# Editing a nanobody against a bacterial ubiquitin Mut7-C domain-containing protein

The landmark of this site is a phenylalanine on one of the target's strands, with the nanobody's CDR2 gathered around its ring. The target is a bacterial ubiquitin Mut7-C domain-containing protein, possibly just one domain of it.

Target sequence: MKLTVKCFATLMPLTPPGGSLEFHGTDVCDLLRQLSIPESEARIIFVNGIGVEKDALLHDGDRVGIFPPVGGG

Starting nanobody: QVQLVESGGGLVQAGDSLRLSCAASGRTSSILLMAWFRQAPGKEREFVAAILPAYGVTYYADSVRGRFTISKDNAKNTVNLRMNSLKSEDTAIYYCAAREGNLVGNLADEDFYDYWGQGTQVTVSS

Predicted structure:
Amino acid sequence: MKLTVKCFATLMPLTPPGGSLEFHGTDVCDLLRQLSIPESEARIIFVNGIGVEKDALLHDGDRVGIFPPVGGG
Amino acid sequence: QVQLVESGGGLVQAGDSLRLSCAASGRTSSILLMAWFRQAPGKEREFVAAILPAYGVTYYADSVRGRFTISKDNAKNTVNLRMNSLKSEDTAIYYCAAREGNLVGNLADEDFYDYWGQGTQVTVSS
Repeated sequence: MKLTVKCFATLMPLTPPGGSLEFHGTDVCDLLRQLSIPESEARIIFVNGIGVEKDALLHDGDRVGIFPPVGGG
Repeated sequence: QVQLVESGGGLVQAGDSLRLSCAASGRTSSILLMAWFRQAPGKEREFVAAILPAYGVTYYADSVRGRFTISKDNAKNTVNLRMNSLKSEDTAIYYCAAREGNLVGNLADEDFYDYWGQGTQVTVSS
């Protein structure tokens, strides 16, 4: 399936080139694995403007934003 | 708890610009998202814009995209809404809202937010 993915802050270098990704999994955890993002580095996940847990299913055409933890507290 | 205080409302003419501010106070370190909603007379409260202050990432309702800008002020715990090219249909009470804890859910839903200000009136005359 095809996803639009944007990673933010310290994760920005892991954003797919052109923002598009051919995704080979089923859920957000699988996406993080494909992008080589440790689960501990993904604090906030948005899918199509809706905040989700990491077990949320992904579908073709989804827009995904991934945000790392910020600050120490 | 968290208190939100809106300011900057007033009467302006169509085509004018106006800047609203929302000052957050209290236990603000847990706030993850701040937003503006508005309620026109006889209508339901609707989402206008939101910001993730820690990241500077913004979201807009289609009706205001390109005209309104939500931003974090250099002042701590303050979020602004700059409204350009105002129209009579922008007339409403504007409310500041904040969400803490987590962001699981729809940021455009009013029940997503934990804290609300009392509102500031914006009136756009022709």

All structures and outcomes here are predicted rather than measured, so real binding may differ. Numbering runs sequentially along each chain, not by an antibody scheme, and residues are the nanobody's unless marked as the target's.

That phenylalanine is target F67, initially touched by L52, Y55 and V57. CDR3 lies alongside, against target I44, F46 and the strand from I50 to E53.

## Trial 1: Y55L + N106F

Y55 in CDR2 rests against target I44, F67 and V70 and hydrogen-bonds to the backbone of target P68, while N106 in CDR3 touches target I50. The pair ranks far worse than the start, and the model cannot place the nanobody reliably. Losing tyrosine's ring and hydroxyl is a plausible cause, but either edit could be responsible.

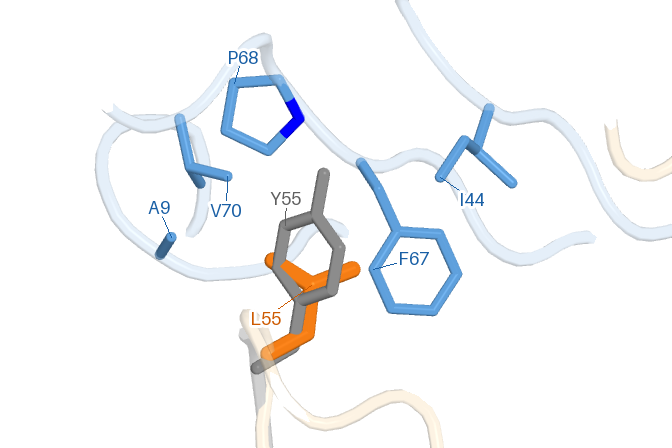
Y55L overlaid on the earlier pose near target I44, F67, P68 and V70, with the old side chain gray, the new one orange and target residues blue. These views use one predicted model apiece and draw its polar contacts as dashes; the text goes by what most predictions agree on, which may be fewer bonds.

## Trial 2: V104R

V104 in CDR3 lies against target V52 and E53. With arginine there, the design ranks worse. A positive charge near a glutamate looks attractive, but no dependable binding geometry emerges, leaving the drop unexplained.

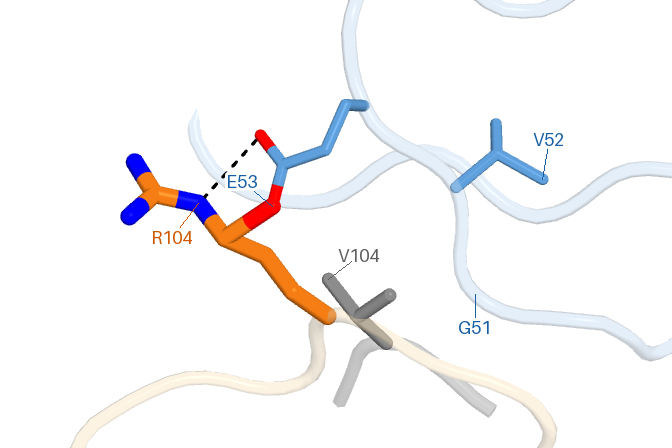
V104R beside target G51, V52 and E53.

## Trial 3: N102F

This edit puts an aromatic ring at a CDR3 position that makes no consistent contact with the target. By the model, the variant is less likely to bind, and its placement is uncertain. An effect on loop shape is possible, though the contacts offer no explanation.

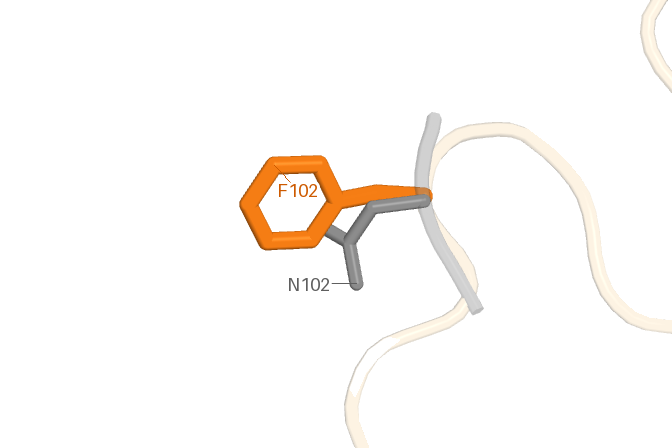
N102F, with no target residue close enough to draw.

## Trial 4: Y55D + L103Y

Aspartate replaces the tyrosine contacting target I44, F67, P68 and V70, and tyrosine replaces the CDR3 leucine on target I44 and F46. The result ranks far worse, with no settled docking. A charge on a nonpolar patch and extra bulk next door could both hurt.

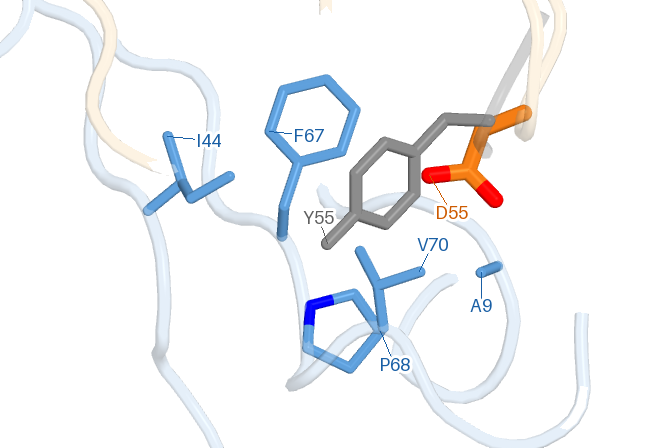
Y55D among target A9, I44, F67, P68 and V70.

## Trial 5: L52A

L52 in CDR2 leans on target F67, and alanine trims it to a methyl group. The model finds binding far less likely and gives no trustworthy complex. Alanine is probably too short to cover the ring from here.

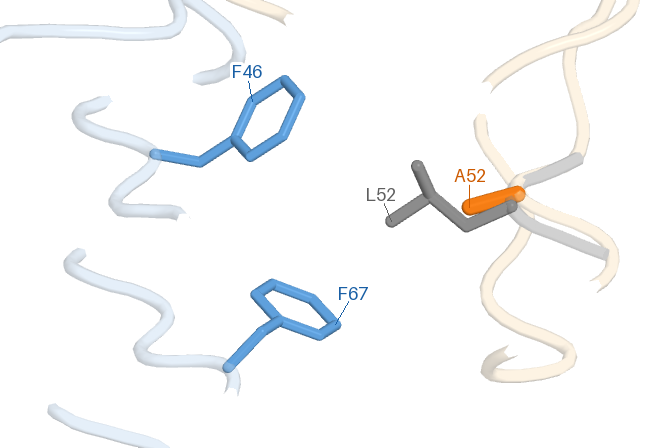
L52A near target F46 and F67.

## Trial 6: G105L

G105 in CDR3 forms a backbone-to-backbone hydrogen bond with target G51. The leucine variant ranks far worse and has no clear position on the target. Where two main chains approach this closely, there may be no room for a side chain.

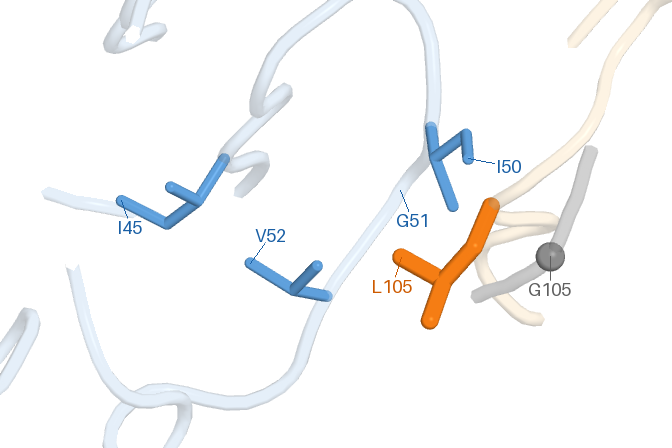
G105L overlaid on the earlier pose, with target I45, I50, G51 and V52.

## Trial 7: V57A

V57 in CDR2 touches target F8 and F67. Shortening it to alanine ranks better, and this design becomes the current lead.

A57 still touches both rings. Y55 now reaches target F8 and L107 meets target G49, although the backbone of G101 loses its hydrogen bond to target R43. The smaller residue seems to let its neighbors settle more snugly.

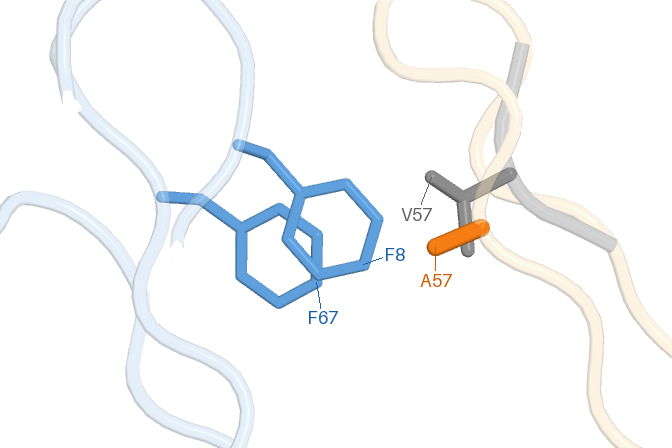
V57A against target F8 and F67.

## Trial 8: L52F + G105D

The leucine on target F67 becomes aromatic, and the glycine bonded to target G51 becomes acidic. Together they rank far below the current lead, without a reliable docked arrangement. Crowding at 105 would fit the G105L result, but the share due to L52F is unknown.

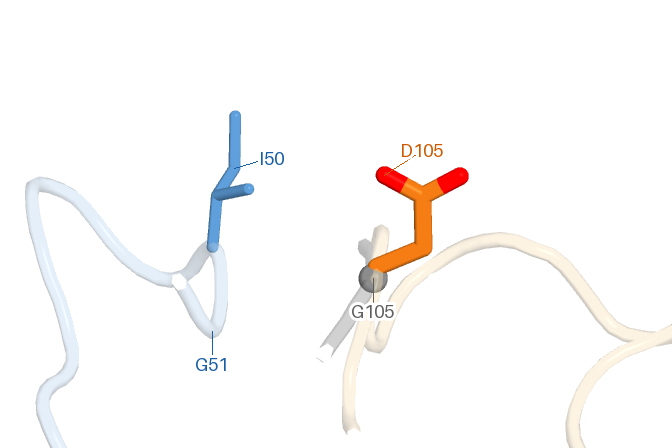
G105D overlaid on the earlier pose, beside target I50 and G51.

## Trial 9: V104R

Arginine again replaces the valine on target V52 and E53, now with A57 present. The ranking is about the same, so valine stays.

R104 forms a salt bridge with target E53 but leaves target V52, and L52 gains contact with target F46. The ion pair may only offset the lost packing and the cost of pulling charges out of water.

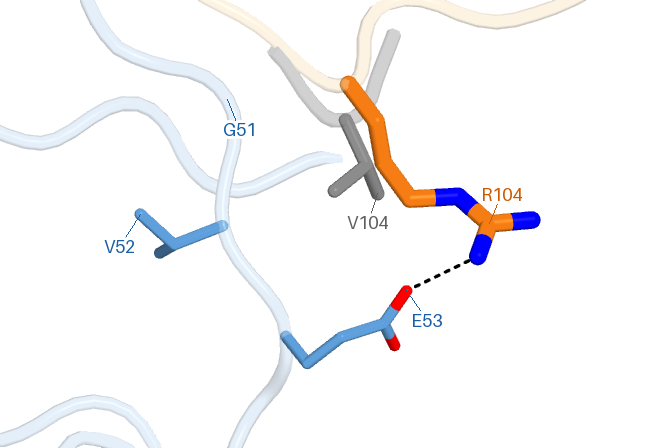
V104R with target G51, V52 and E53.

## Trial 10: Y55F

In the current lead, Y55 nestles among target F8, I44, F67, P68 and V70 and hydrogen-bonds to that proline's backbone. Removing just its hydroxyl makes the design rank worse.

F55 keeps most of the packing, trading target I44 for target A9, but the hydrogen bond is gone. The hydroxyl probably helps anchor the ring.

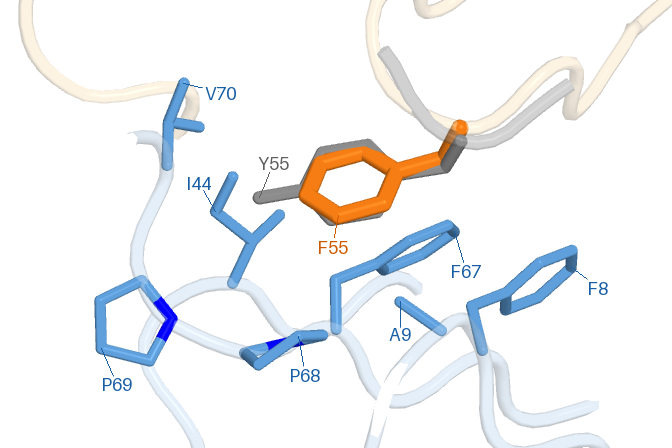
Y55F among target F8, A9, I44, F67, P68 and V70.

## Trial 11: N106P

N106 sits against target I50, directly after the CDR3 glycine at 105. Proline here ranks better and joins A57 in the current lead.

P106 only grazes target G49 and I50, while L52 picks up target F46. With so little direct contact, the likely benefit is that proline holds the loop in a suitable shape.

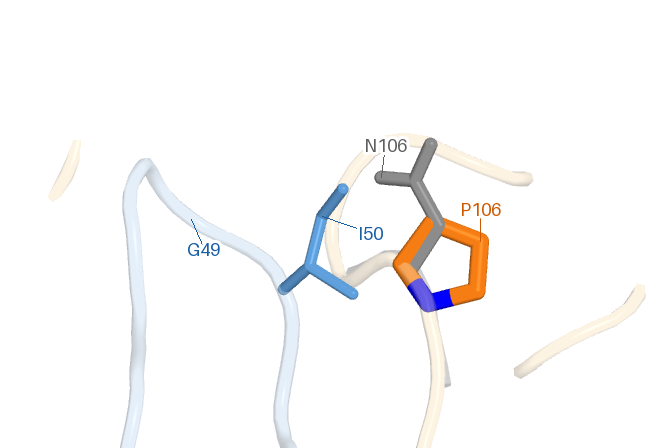
N106P near target G49 and I50.

## Trial 12: V104R

With P106 in place, V104 touches target G51, V52 and E53. Switching to arginine leaves the ranking essentially unchanged, and the edit is not kept. R104 contacts only target E53, again through a salt bridge that apparently brings no net advantage over valine's packing.

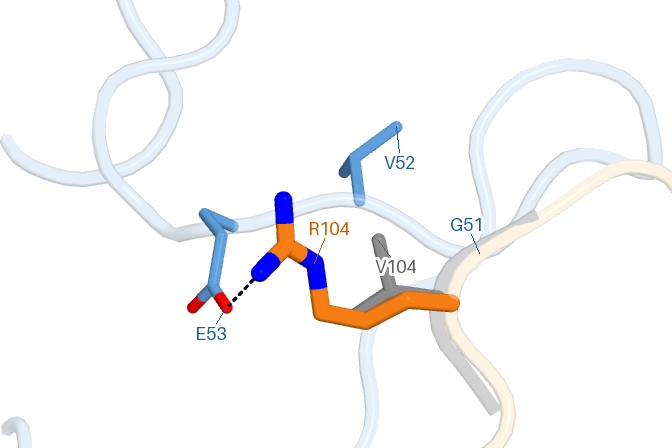
V104R alongside target G51, V52 and E53.

## Trial 13: L107F

L107 in CDR3 now lies against target F46 and G49, with a main-chain hydrogen bond to the latter. Phenylalanine makes binding far less likely, by the model.

F107 touches the same residues but loses the hydrogen bond. The larger ring may wedge the backbones apart.

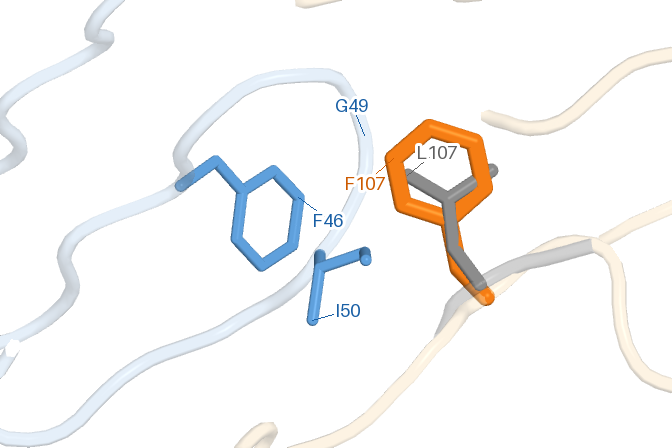
L107F beside target F46, G49 and I50.

## Trial 14: G105S

Serine adds a small polar side chain to the glycine paired with target G51. The variant ranks far worse, and no convincing complex is predicted. Since serine and leucine both fare badly, the position appears to need glycine's tiny size or its unusual backbone freedom.

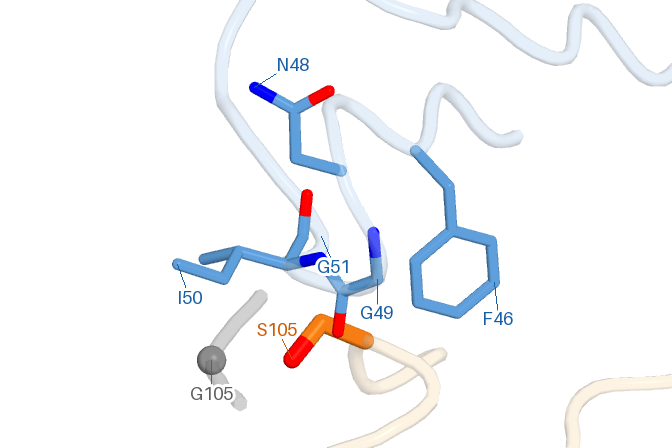
G105S overlaid on the earlier pose, near target F46, G49, I50 and G51.

## Trial 15: L33I + F112Y

Neither L33 in CDR1 nor F112 in CDR3 consistently touches the target. The double edit ranks better, and both changes enter the current lead.

I33 still has no stable contact, Y112 just brushes target F46, and V104 loses target V52. These contacts do not explain the gain. Better internal support for the loops is conceivable, but neither edit can be credited alone.

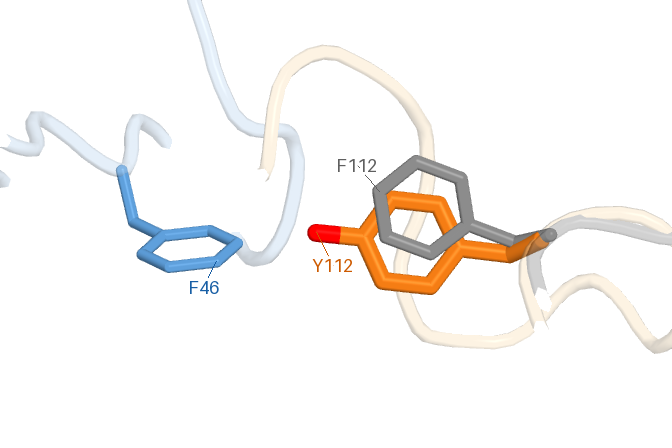
F112Y near target F46.

## Trial 16: Y55I + L107N

Isoleucine replaces the tyrosine on target F8, I44, F67, P68 and V70, while asparagine replaces the leucine on target F46 and G49. This combination ranks far worse and cannot be docked with confidence. It probably weakens both patches, though the separate costs are unknown.

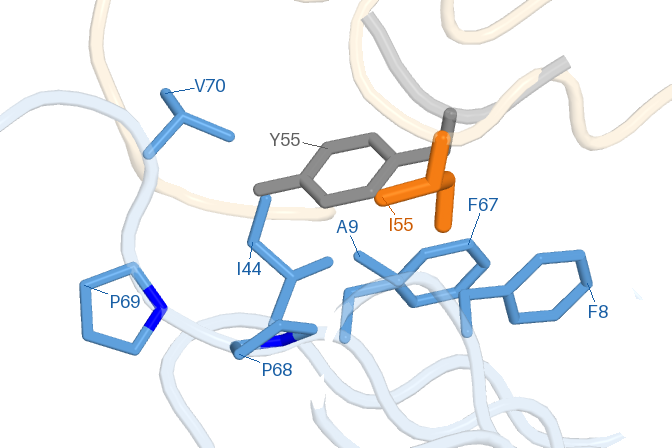
Y55I overlaid on the earlier pose, among target F8, I44, F67, P68 and V70.

## Trial 17: A57V

A57 touches target F8 and F67, and this edit restores the original valine. The reversion ranks far worse.

V57 keeps both contacts, but Y55 loses its packing against target F8 and P68. Together with trial 7, this suggests that extra bulk at 57 keeps the tyrosine from seating fully.

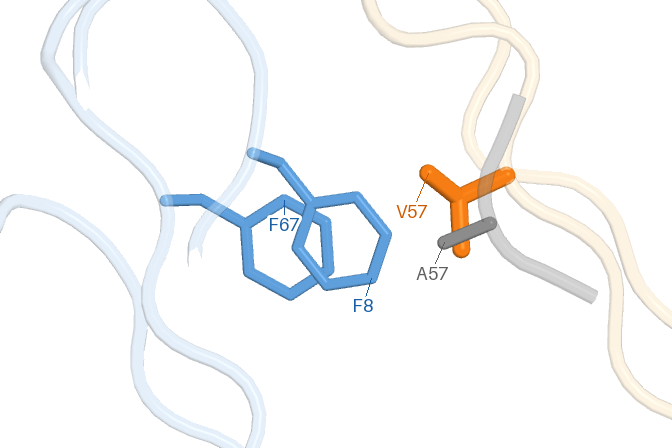
A57V against target F8 and F67.

## Trial 18: L52I

L52 spans target F46 and F67. Isoleucine keeps its size but moves the branch next to the backbone. The model rates this variant far less likely to bind.

I52 still reaches both rings, while V104 loses target E53. The altered shape may shift how the nanobody sits, but the contacts hardly account for so large a drop.

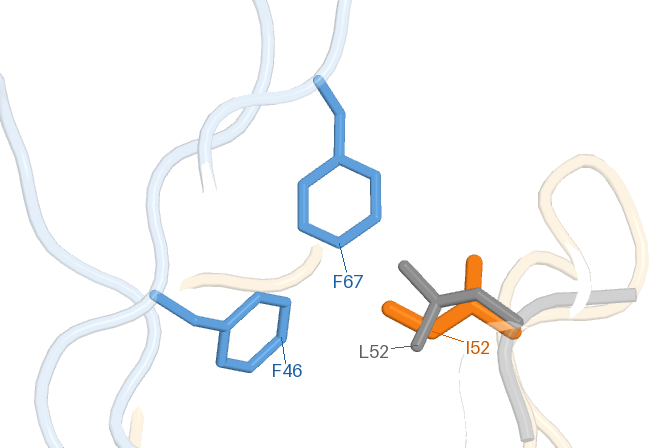
L52I beside target F46 and F67.

## The resulting design and what the target wants

The best design overall comes from trial 15 and carries L33I + V57A + N106P + F112Y. It ranks far better than the start, and its interface is predicted with moderate confidence.

Final sequence: QVQLVESGGGLVQAGDSLRLSCAASGRTSSILIMAWFRQAPGKEREFVAAILPAYGATYYADSVRGRFTISKDNAKNTVNLRMNSLKSEDTAIYYCAAREGNLVGPLADEDYYDYWGQGTQVTVSS

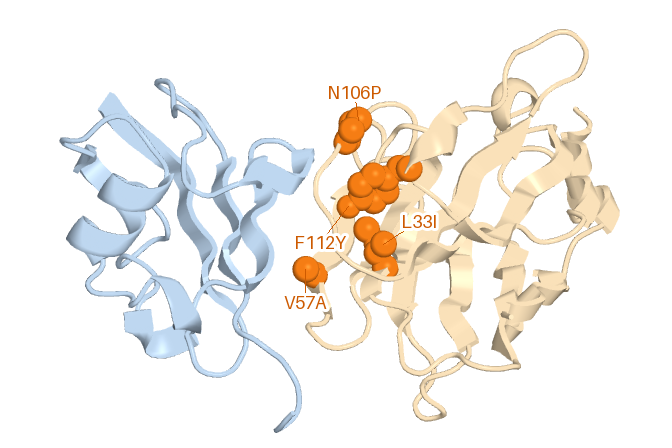
The whole final complex, with the target pale blue, the nanobody pale orange and side chains that differ from the start as orange spheres.

In CDR2, the predictions favor a closely fitted hydrophobic surface around target F67. That means leucine at 52 across target F46 and F67, a tyrosine at 55 that both packs and hydrogen-bonds to target P68, and a small alanine at 57 by target F8. Y59 also touches target F46 but is untested.

In CDR3, they favor backbone hydrogen bonds from glycine at 105 to target G51 and from leucine at 107 to target G49, with proline between them. L103 covers target I44 and F46, though it is never edited alone. Valine suffices at 104, where a salt bridge to target E53 brings no predicted gain. I33 and Y112 are supported only as a pair.

The predictions argue against adding a side chain at 105, removing the hydroxyl at 55, shrinking or rebranching 52, and adding bulk at 57 or 107. Although the site is largely hydrophobic, fit appears to matter more than extra nonpolar surface.